Mutating an antibody Fv against phosphoribosyl-ATP pyrophosphatase

The target was phosphoribosyl-ATP pyrophosphatase from the Terrabacteria group: MLRELESIIQDRKTNPREGSYTTTLFNAGIHKISQKVGEEAVEVIVAALGQTRAEQIGELSDLFYHTFVLMAQLDLTLDDVEAELRKRHTR

The starting Fv, numbered sequentially along each chain, was: VH: QVQLVQSGAEVKKPGASVKVSCKASGYTSRHYFMHWVRQAPGQGLEWVGWINIHEGPTFYAQKFRGRVTMTRDTSISTAYMELSRLRSDDTAVYYCARSDVHDDSQRMDYWGRGTLVTVSS VL: QAVLTQPPSVSGAPGQRVTISCTGSSSNNLGRYYVHWYQQLPGTAPKLLIYGDSDRASGVPDRFSGSKSGTSASLAITGLQAEDEADYYCQSYDSSLSALVFGGGTQLTVL

Co-folded model of the target and the binder:
């Protein structure tokens, strides 16, 4: 699912759709996208400290979603991140 | 479970306005679009628009711009659709339906039971 | 004038396979955007059946399937049952209208 989510977000960047939340993020730009990543990270912390398992999974999913929007904005891919993590592991 | 509970049937005269409500419960995420979709008697489904419940922006089908206003009250988990300058061809069942904001597909995964709005002289 | 074209009606006998088509355009809707399918039983609200062209919604039996090729999408129902008698709608986004759009609907009759 995460690679599929990446593909969906990358497609929406190259093929904007009026009324798409993802398109509004790309149109707003790096500062708004970065703000959303920070907000969702805080929501994950709040969920971890006092919310249900379902709420915790939901907030983590929202953080991943916005992180992939940020990555697309920066022209970074999941492959780039995995390559770095593999390099650290195989040292 | 997610439930969408809509307000009761309305009878209006041409030229009046109607405001339909849709109360949501059972959600684990607050980031959703509330869509409004109508169905005239014996006819198909027609998308009216959506409101982003968490952030507030709206998006309306061009046919309804200038006549429709969508609002929400997050303190009671309720969305509203107001349609003004009613005509007889606005007679329909008005459904609310939800989609997840972070799901780019905009599939409507939960639906209210509908509110019949009758416009007659 | 429906942007997405469905046949007005389709029929089949119990146990048979039926298909419901949904035809649009390559540039404005089905060629670029997902199709979703909804079932509307008599006197009830629509219910999501298929999303993202081919994925079944939660609780939907395997005998329902969706596919999309070019400007055409198809809902297939195998092992047809009396309870499948309903109206079926395809739905997508249309860029020329800047709107979500539904097909005109297909009435399925089980004979």
């Amino acid at each position: 699912m995460l690679r599929e989510l990446e593909s969906i977000i990358q497609d929406r960047k190259t093929n904007p759709r009026e009324g798409s939340y993802t398109t509004t993020l790309f149109n707003a730009g790096i500062h708004k996208i970065s703000q959303k990543v920070g907000e969702e990270a805080v929501e994950v912390i709040v969920a971890a400290l006092g919310q249900t398992r379902a709420e915790q999974i939901g907030e983590l999913s929202d953080l991943f979603y916005h992180t992939f929007v940020l990555m697309a904005q920066l022209d970074l891919t999941l492959d780039d991140v995995e390559a770095e993590l593999r390099k650290r592991h195989t040292r | 479970q997610v439930q969408l509970v809509q307000s009761g049937a309305e009878v209006k005269k041409p030229g009046a306005s109607v405001k339909v409500s849709c109360k949501a419960s059972g959600y684990t995420s607050r980031h959703y679009f509330m869509h409004w979709v109508r169905q005239a008697p014996g006819q198909g489904l027609e998308w009216v628009g959506w409101i982003n419940i968490h952030e507030g922006p709206t998006f309306y089908a061009q046919k309804f711009r200038g006549r429709v206003t969508m609002t929400r009250d997050t303190s009671i988990s309720t969305a509203y659709m107001e349609l003004s300058r009613l005509r007889s061809d606005d007679t329909a069942v008005y459904y609310c339906a939800r989609s997840d904001v972070h799901d780019d597909s905009q599939r409507m995964d939960y639906w209210g039971r509908g509110t019949l709005v009758t416009v007659s002289s | 004038q429906a942007v997405l074209t469905q046949p007005p009606s389709v029929s089949g006998a119990p146990g048979q396979r039926v298909t419901i088509s949904c035809t649009g355009s390559s540039s404005n809707n089905l060629g670029r955007y997902y199709v979703h399918w909804y079932q509307q039983l008599p006197g009830t609200a629509p219910k999501l059946l298929i999303y993202g062209d081919s994925d079944r919604a939660s609780g939907v039996p395997d005998r329902f399937s969706g596919s999309k090729s070019g400007t055409s999408a198809s809902l297939a129902i195998t092992g047809l049952q009396a309870e499948d008698e309903a109206d079926y709608y395809c739905q997508s986004y249309d860029s020329s209208l800047s709107a979500l759009v539904f097909g005109g609907g297909t009435q399925l009759t089980v004979l």

The structures and binding effects described here may be plausible, but all were computed and none was measured.

1. Versus the starting design, the H:W50Q variant was predicted to be the stronger binder (H: and L: mark the antibody's heavy and light chains; target residues have no prefix). In CDR-H2, H:Trp50 had rested against Gly19 in a target loop. Glutamine instead hydrogen-bonded to the Gly19 backbone, while H:Gln106 lost its own bond there. Glycine leaves its backbone accessible, which may suit a polar partner better than a large ring. This variant became the parent.

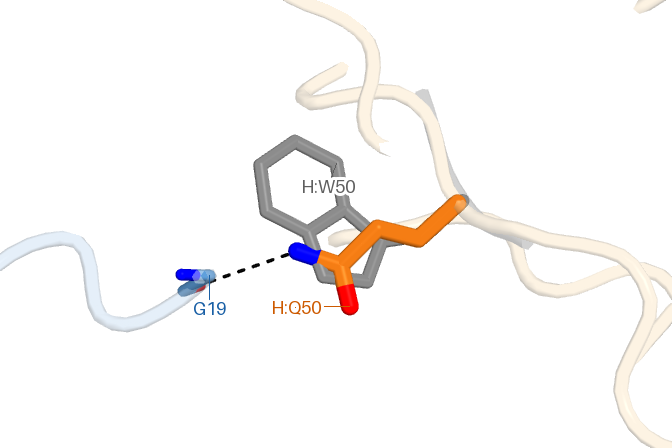
H:W50Q beside Gly19, with the old side chain in gray, the new one in orange and the target in blue. Here and below, any dashes link polar atoms that lie close in one sampled model; only those that persist from model to model count as bonds in the text.

2. With H:F33N + H:N52F + L:S98N, the binder was predicted to hold the target less firmly than the parent. H:Phe52 gained contact with Gly19, Tyr21 and Thr24, but H:Asn33 lost a glancing contact with Tyr21, and L:Asn98 lay against Glu18 without the serine's hydrogen bond. The losses may have outweighed the new packing, though no single mutation could be blamed.

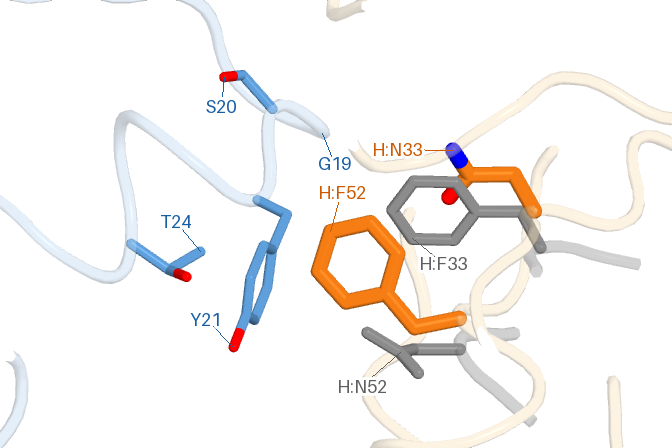
H:N52F and H:F33N with target Gly19, Ser20, Tyr21 and Thr24.

3. The binder bearing H:Q50W + H:H102W + H:Q106H fell far short of the parent in the predictions. In CDR-H3, H:His102 had nestled among Tyr21, Asp62 and Tyr65 and hydrogen-bonded to Asp62; tryptophan kept only Tyr65, perhaps being too bulky for that spot. H:His106 lost the glutamine's hold on Arg17, and the reversion at H:50 removed the bond to Gly19.

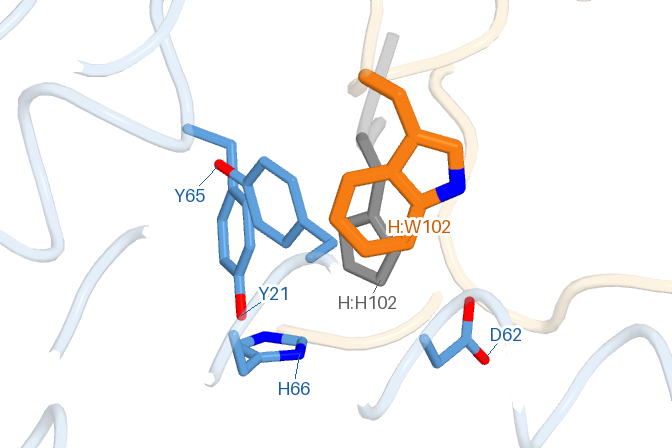
H:H102W with target Tyr21, Asp62, Tyr65 and His66.

4. Against the parent, H:V101L + H:D104E + H:S105D was computed to be the weaker binder. H:Leu101 still met Tyr21, and H:Asp105, like the serine, only grazed Arg17. H:Glu104 kept the salt bridges to Arg12 and Arg17, shifted its packing from Arg12 to Ile8 and added hydrogen bonds to Thr22. These contacts did not explain the decline.

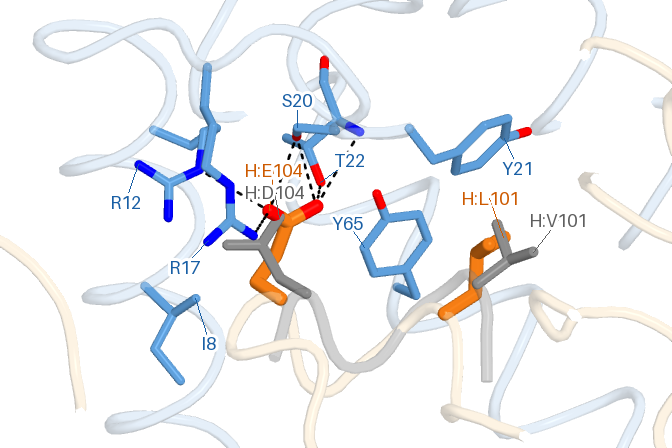
H:D104E and H:V101L with target Ile8, Arg12, Arg17, Tyr21 and Thr22.

5. With H:E55D, the binder was expected to hold the target about as firmly as the parent. The shorter CDR-H2 acid lost its salt bridge to Lys36 in this model, while H:Asp104 gained a hydrogen bond to Thr22. Either the bridge was worth little or the new bond offset it. The parent was kept.

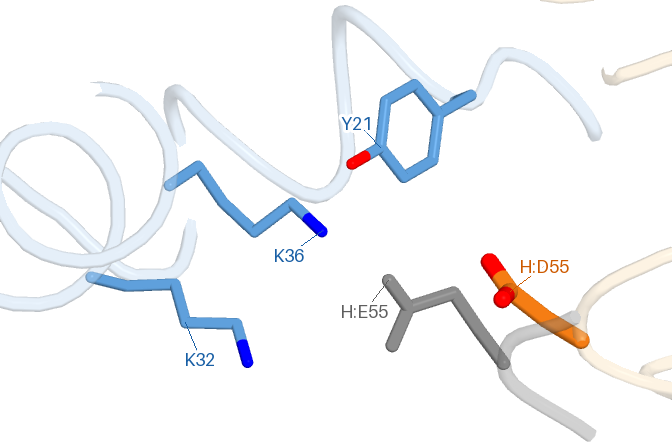
H:E55D with target Tyr21, Lys32 and Lys36.

6. The binder bearing H:F59Y was predicted to perform much like the parent. Either ring at this CDR-H2 position lay against Glu18 and Gly19, although the variant lost the hydrogen bond from L:Ser98 to Glu18. The added hydroxyl apparently offered no net benefit, and the mutation was not carried forward.

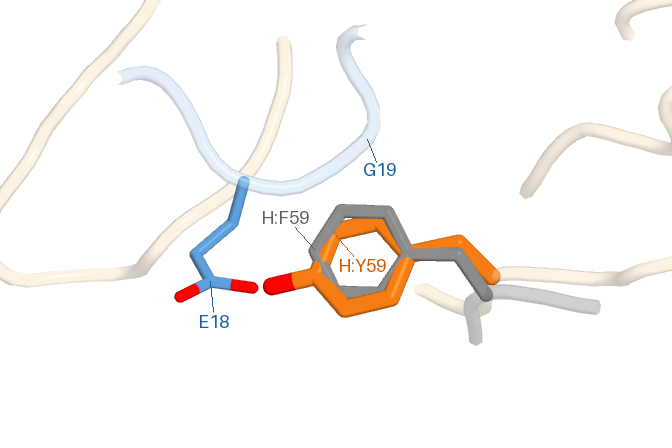
H:F59Y with target Glu18 and Gly19.

7. Versus the parent, H:R30K was modelled as an about equally good binder. In CDR-H1, H:Arg30 had formed a salt bridge with Glu59, whereas lysine only brushed Glu43 and Glu59. That suggested the bridge contributed little, as often happens when water competes for the charges. The parent stayed unchanged.

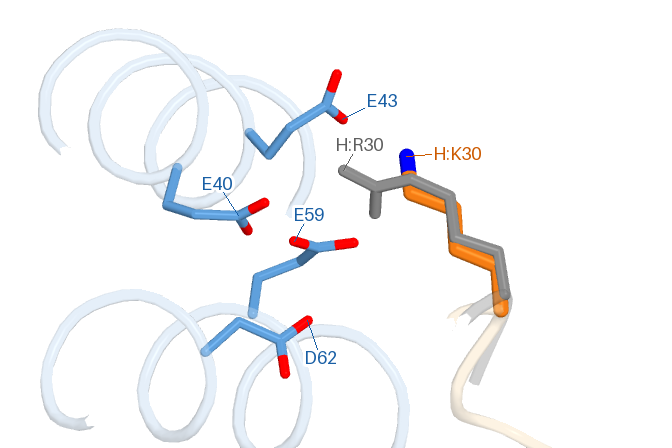
H:R30K with target Glu40, Glu43, Glu59 and Asp62.

8. With H:F33W + H:D104E + L:R32L, the predicted hold on the target was weaker than the parent's. H:Trp33 made fuller contact with Tyr21, but H:Glu104 bridged only to Arg12, giving up the salt bridge to Arg17, and L:Leu32 lost a faint contact with Asn15. Both variants with glutamate at H:104 had fared worse, hinting that aspartate's length fitted better, although neither isolated that mutation.

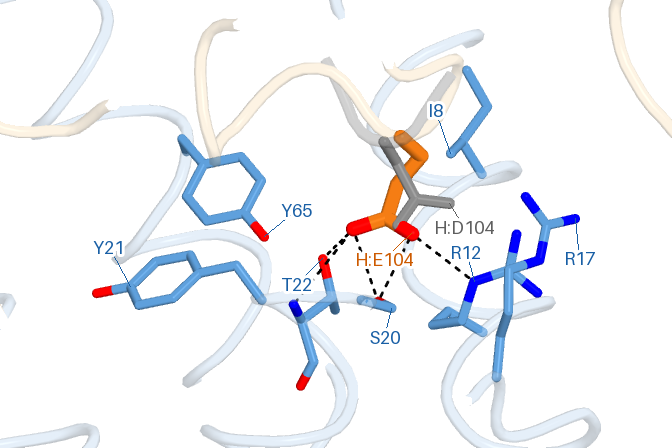
H:D104E with target Ile8, Arg12, Arg17, Ser20 and Thr22.

9. The binder bearing H:H102L + L:R32L + L:Y93K underperformed the parent by a wide predicted margin. It could not be placed reliably on the target, so its contacts were unknown. In the parent, L:Tyr93 of CDR-L3 had leaned on Arg17 and hydrogen-bonded to the Glu18 backbone. Lysine would put a positive charge beside that arginine, one plausible source of trouble.

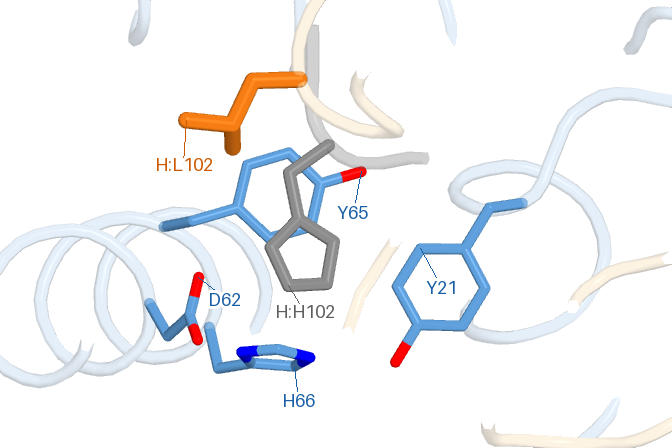
H:H102L with target Tyr21, Asp62, Tyr65 and His66.

10. Compared with the parent, H:E55D + H:V101W + L:Y93K was predicted to be a far weaker binder. Again no trustworthy bound structure emerged. Since H:E55D alone had been neutral, suspicion fell on the lysine near Arg17 and on the tryptophan, which might crowd the place where the compact H:Val101 had met Tyr21.

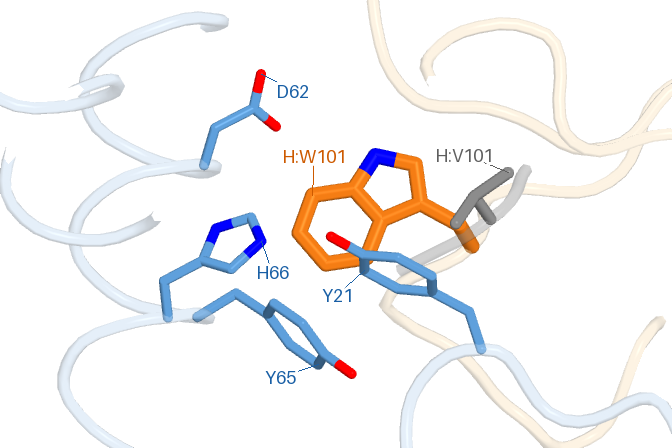
H:V101W with target Tyr21, Asp62, Tyr65 and His66.

11. With H:H102D + H:D104Q + L:S98H, the binder was computed to hold the target far less firmly than the parent. Its placement was uncertain, leaving only the old contacts to reason from. Aspartate at H:102 would face the like charge of Asp62, and neutral glutamine at H:104 could not form salt bridges with Arg12 and Arg17. The bond from L:Ser98 to Glu18 may also have been lost.

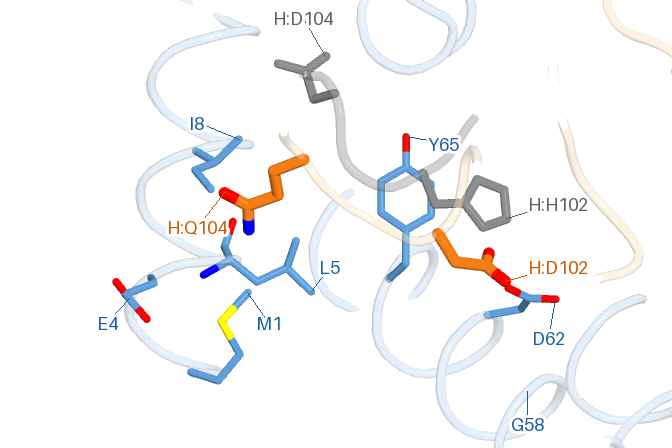
H:D104Q and H:H102D, laid onto the parent's pose, with target Glu4, Ile8, Asp62 and Tyr65.

12. The binder bearing H:R30N + H:F59Y + H:H102W was predicted to underperform the parent. H:Asn30 lost the bridge to Glu59, while H:Tyr59 added a hydrogen bond to Glu18. H:Trp102 kept Tyr65 but left Tyr21 and Asp62 for Met1 and Leu5. Earlier single mutations at H:30 and H:59 had changed little, making the large ring at H:102 the likeliest cause.

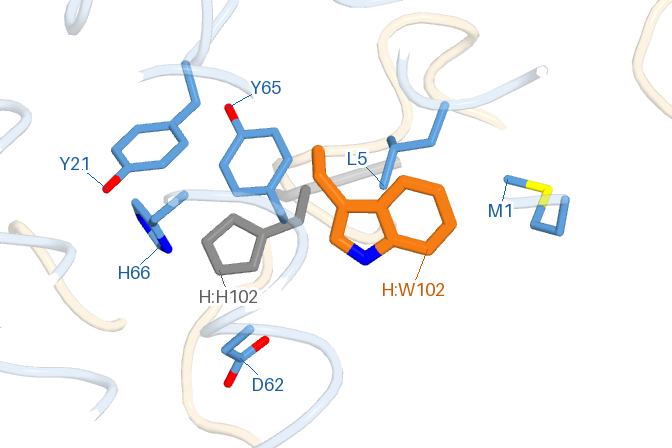
H:H102W with target Met1, Leu5, Tyr21, Asp62 and Tyr65.

13. Versus the parent, H:H31T + H:V101W + H:D104Q was expected to be much the weaker binder. The modelled complex was too uncertain to read contacts from. H:His31 had only skimmed Glu40 and Asp62, so extra bulk at H:101 and the missing charge at H:104 seemed better explanations. Each had already appeared in another variant that fell sharply.

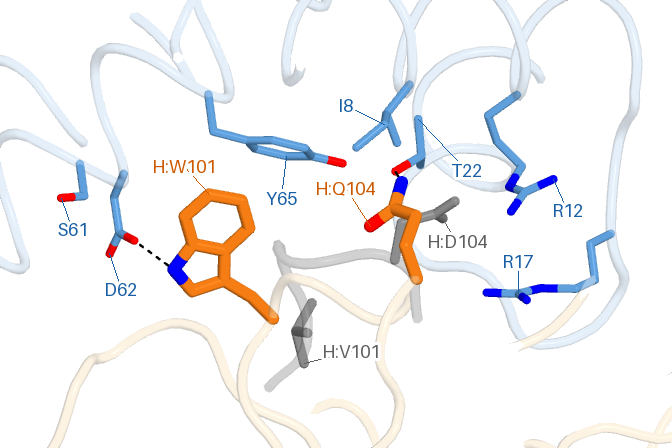
H:D104Q and H:V101W with target Ile8, Arg12, Arg17, Asp62 and Tyr65.

14. With H:E55D + H:H102T + L:Y33D, the binder was predicted to hold the target more firmly than the parent. In CDR-L1, L:Asp33 replaced the tyrosine's packing against Arg17 with a salt bridge, while H:Asp104 gave up its own bridge to that arginine. The small H:Thr102 kept only Tyr65, so the histidine's bond to Asp62 was evidently dispensable here. H:Asp55 did reach Lys36 this time, H:His31 bonded to Glu40, and H:Phe33 settled against Tyr21. The new charge pair may have driven the gain, but it was not tested alone. All three mutations passed into the new parent.

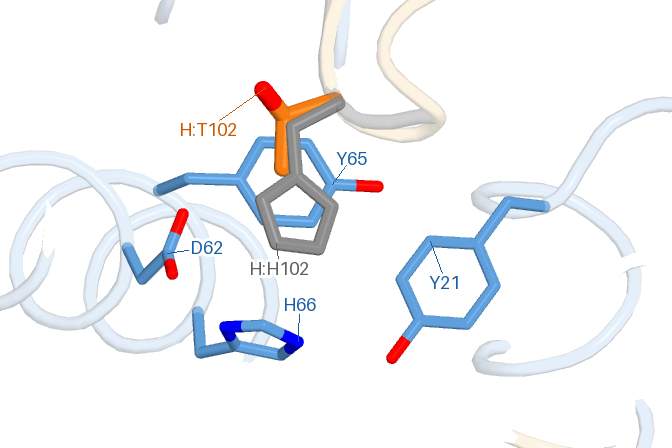
H:H102T with target Tyr21, Asp62, Tyr65 and His66.

15. The binder bearing H:H31N + H:H54R + L:Y93W outperformed that parent in the predictions. H:His54 had made only slight contact with Lys36; arginine formed salt bridges with Glu40 and Glu43 on a target helix, despite the nearby positive charge of Lys36. H:Asn31 kept the hydrogen bond to Glu40 and added one to Asp62. L:Trp93 stayed against Arg17 but lost the bond to the Glu18 backbone. Elsewhere, L:Tyr34 bonded to Glu4, and H:Arg30 lost its bridges to Glu43 and Glu59. Better pairing with the acidic patch plausibly helped, though the credit belonged to the set. This variant became the parent.

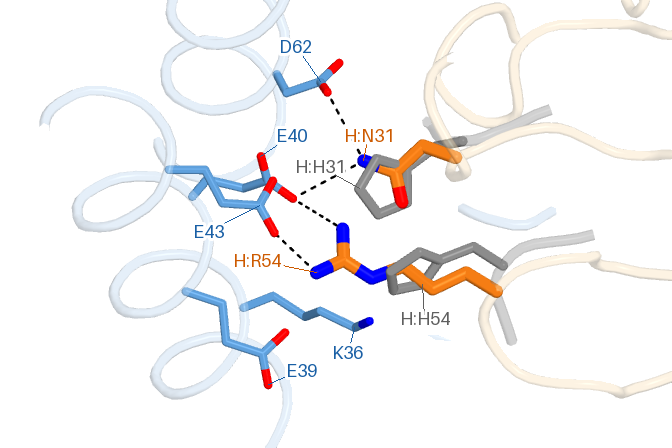
H:H31N and H:H54R with target Lys36, Glu39, Glu40, Glu43 and Asp62.

16. Against this parent, H:F59Y + H:Q106L + L:D33Q was computed to be a far weaker binder. L:Gln33 lost the salt bridge and scarcely reached Arg17, and the bond from L:Tyr34 to Glu4 disappeared. New contacts from H:Leu106 to Arg17 and from the H:Tyr59 hydroxyl to Glu18 did not compensate. As H:F59Y alone had been neutral, the likely cost lay in removing an acid beside Arg17, adding a hydrophobic group there, or both.

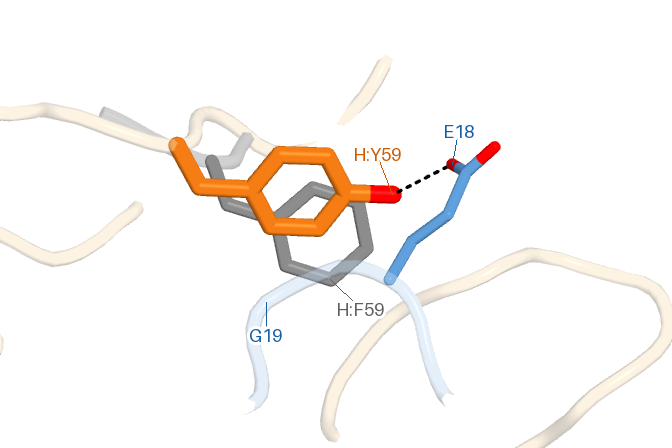
H:F59Y with target Glu18 and Gly19.

The best design overall was variant 15, which carried H:H31N + H:W50Q + H:H54R + H:E55D + H:H102T + L:Y33D + L:Y93W. It had a confidently modelled interface and was predicted to bind far better than the start.

Its sequence was: VH: QVQLVQSGAEVKKPGASVKVSCKASGYTSRNYFMHWVRQAPGQGLEWVGQINIRDGPTFYAQKFRGRVTMTRDTSISTAYMELSRLRSDDTAVYYCARSDVTDDSQRMDYWGRGTLVTVSS VL: QAVLTQPPSVSGAPGQRVTISCTGSSSNNLGRDYVHWYQQLPGTAPKLLIYGDSDRASGVPDRFSGSKSGTSASLAITGLQAEDEADYYCQSWDSSLSALVFGGGTQLTVL

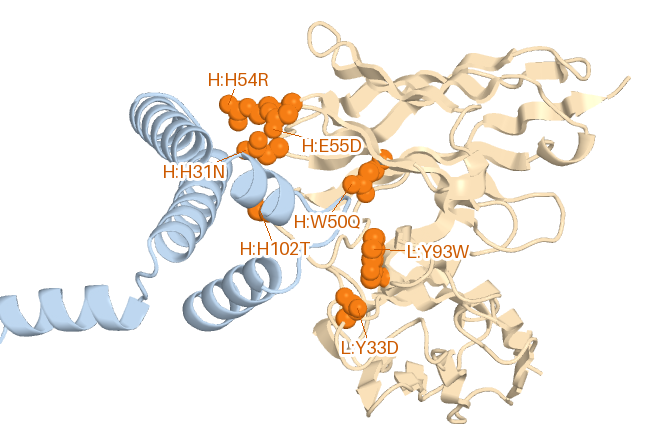
The whole final complex, with the target in pale blue, the binder in pale orange and side chains that differ from the start as orange spheres.

For a binder to this target, the predictions favored acids facing Arg12 and Arg17, supplied by aspartates at H:104 and L:33, with an aromatic ring at L:93 against Arg17. Along Glu18 to Tyr21, they favored glutamine at H:50 for the Gly19 backbone, the only gain traced to a single mutation, alongside phenylalanine or tyrosine at H:59 and packing from H:Phe33 and H:Val101. On the helices, the preferred combination was arginine at H:54 for Glu40 and Glu43, a hydrogen-bond donor at H:31 for Glu40 and Asp62, and a modest side chain such as threonine at H:102 against Tyr65. Conservative swaps at H:30 and H:55 mattered little.

The predictions disfavored tryptophan at H:101 or H:102, an acid at H:102, a longer or neutral residue at H:104, lysine at L:93 and loss of the charge at L:33. Each of those warnings came from variants with several mutations, so each remained an inference.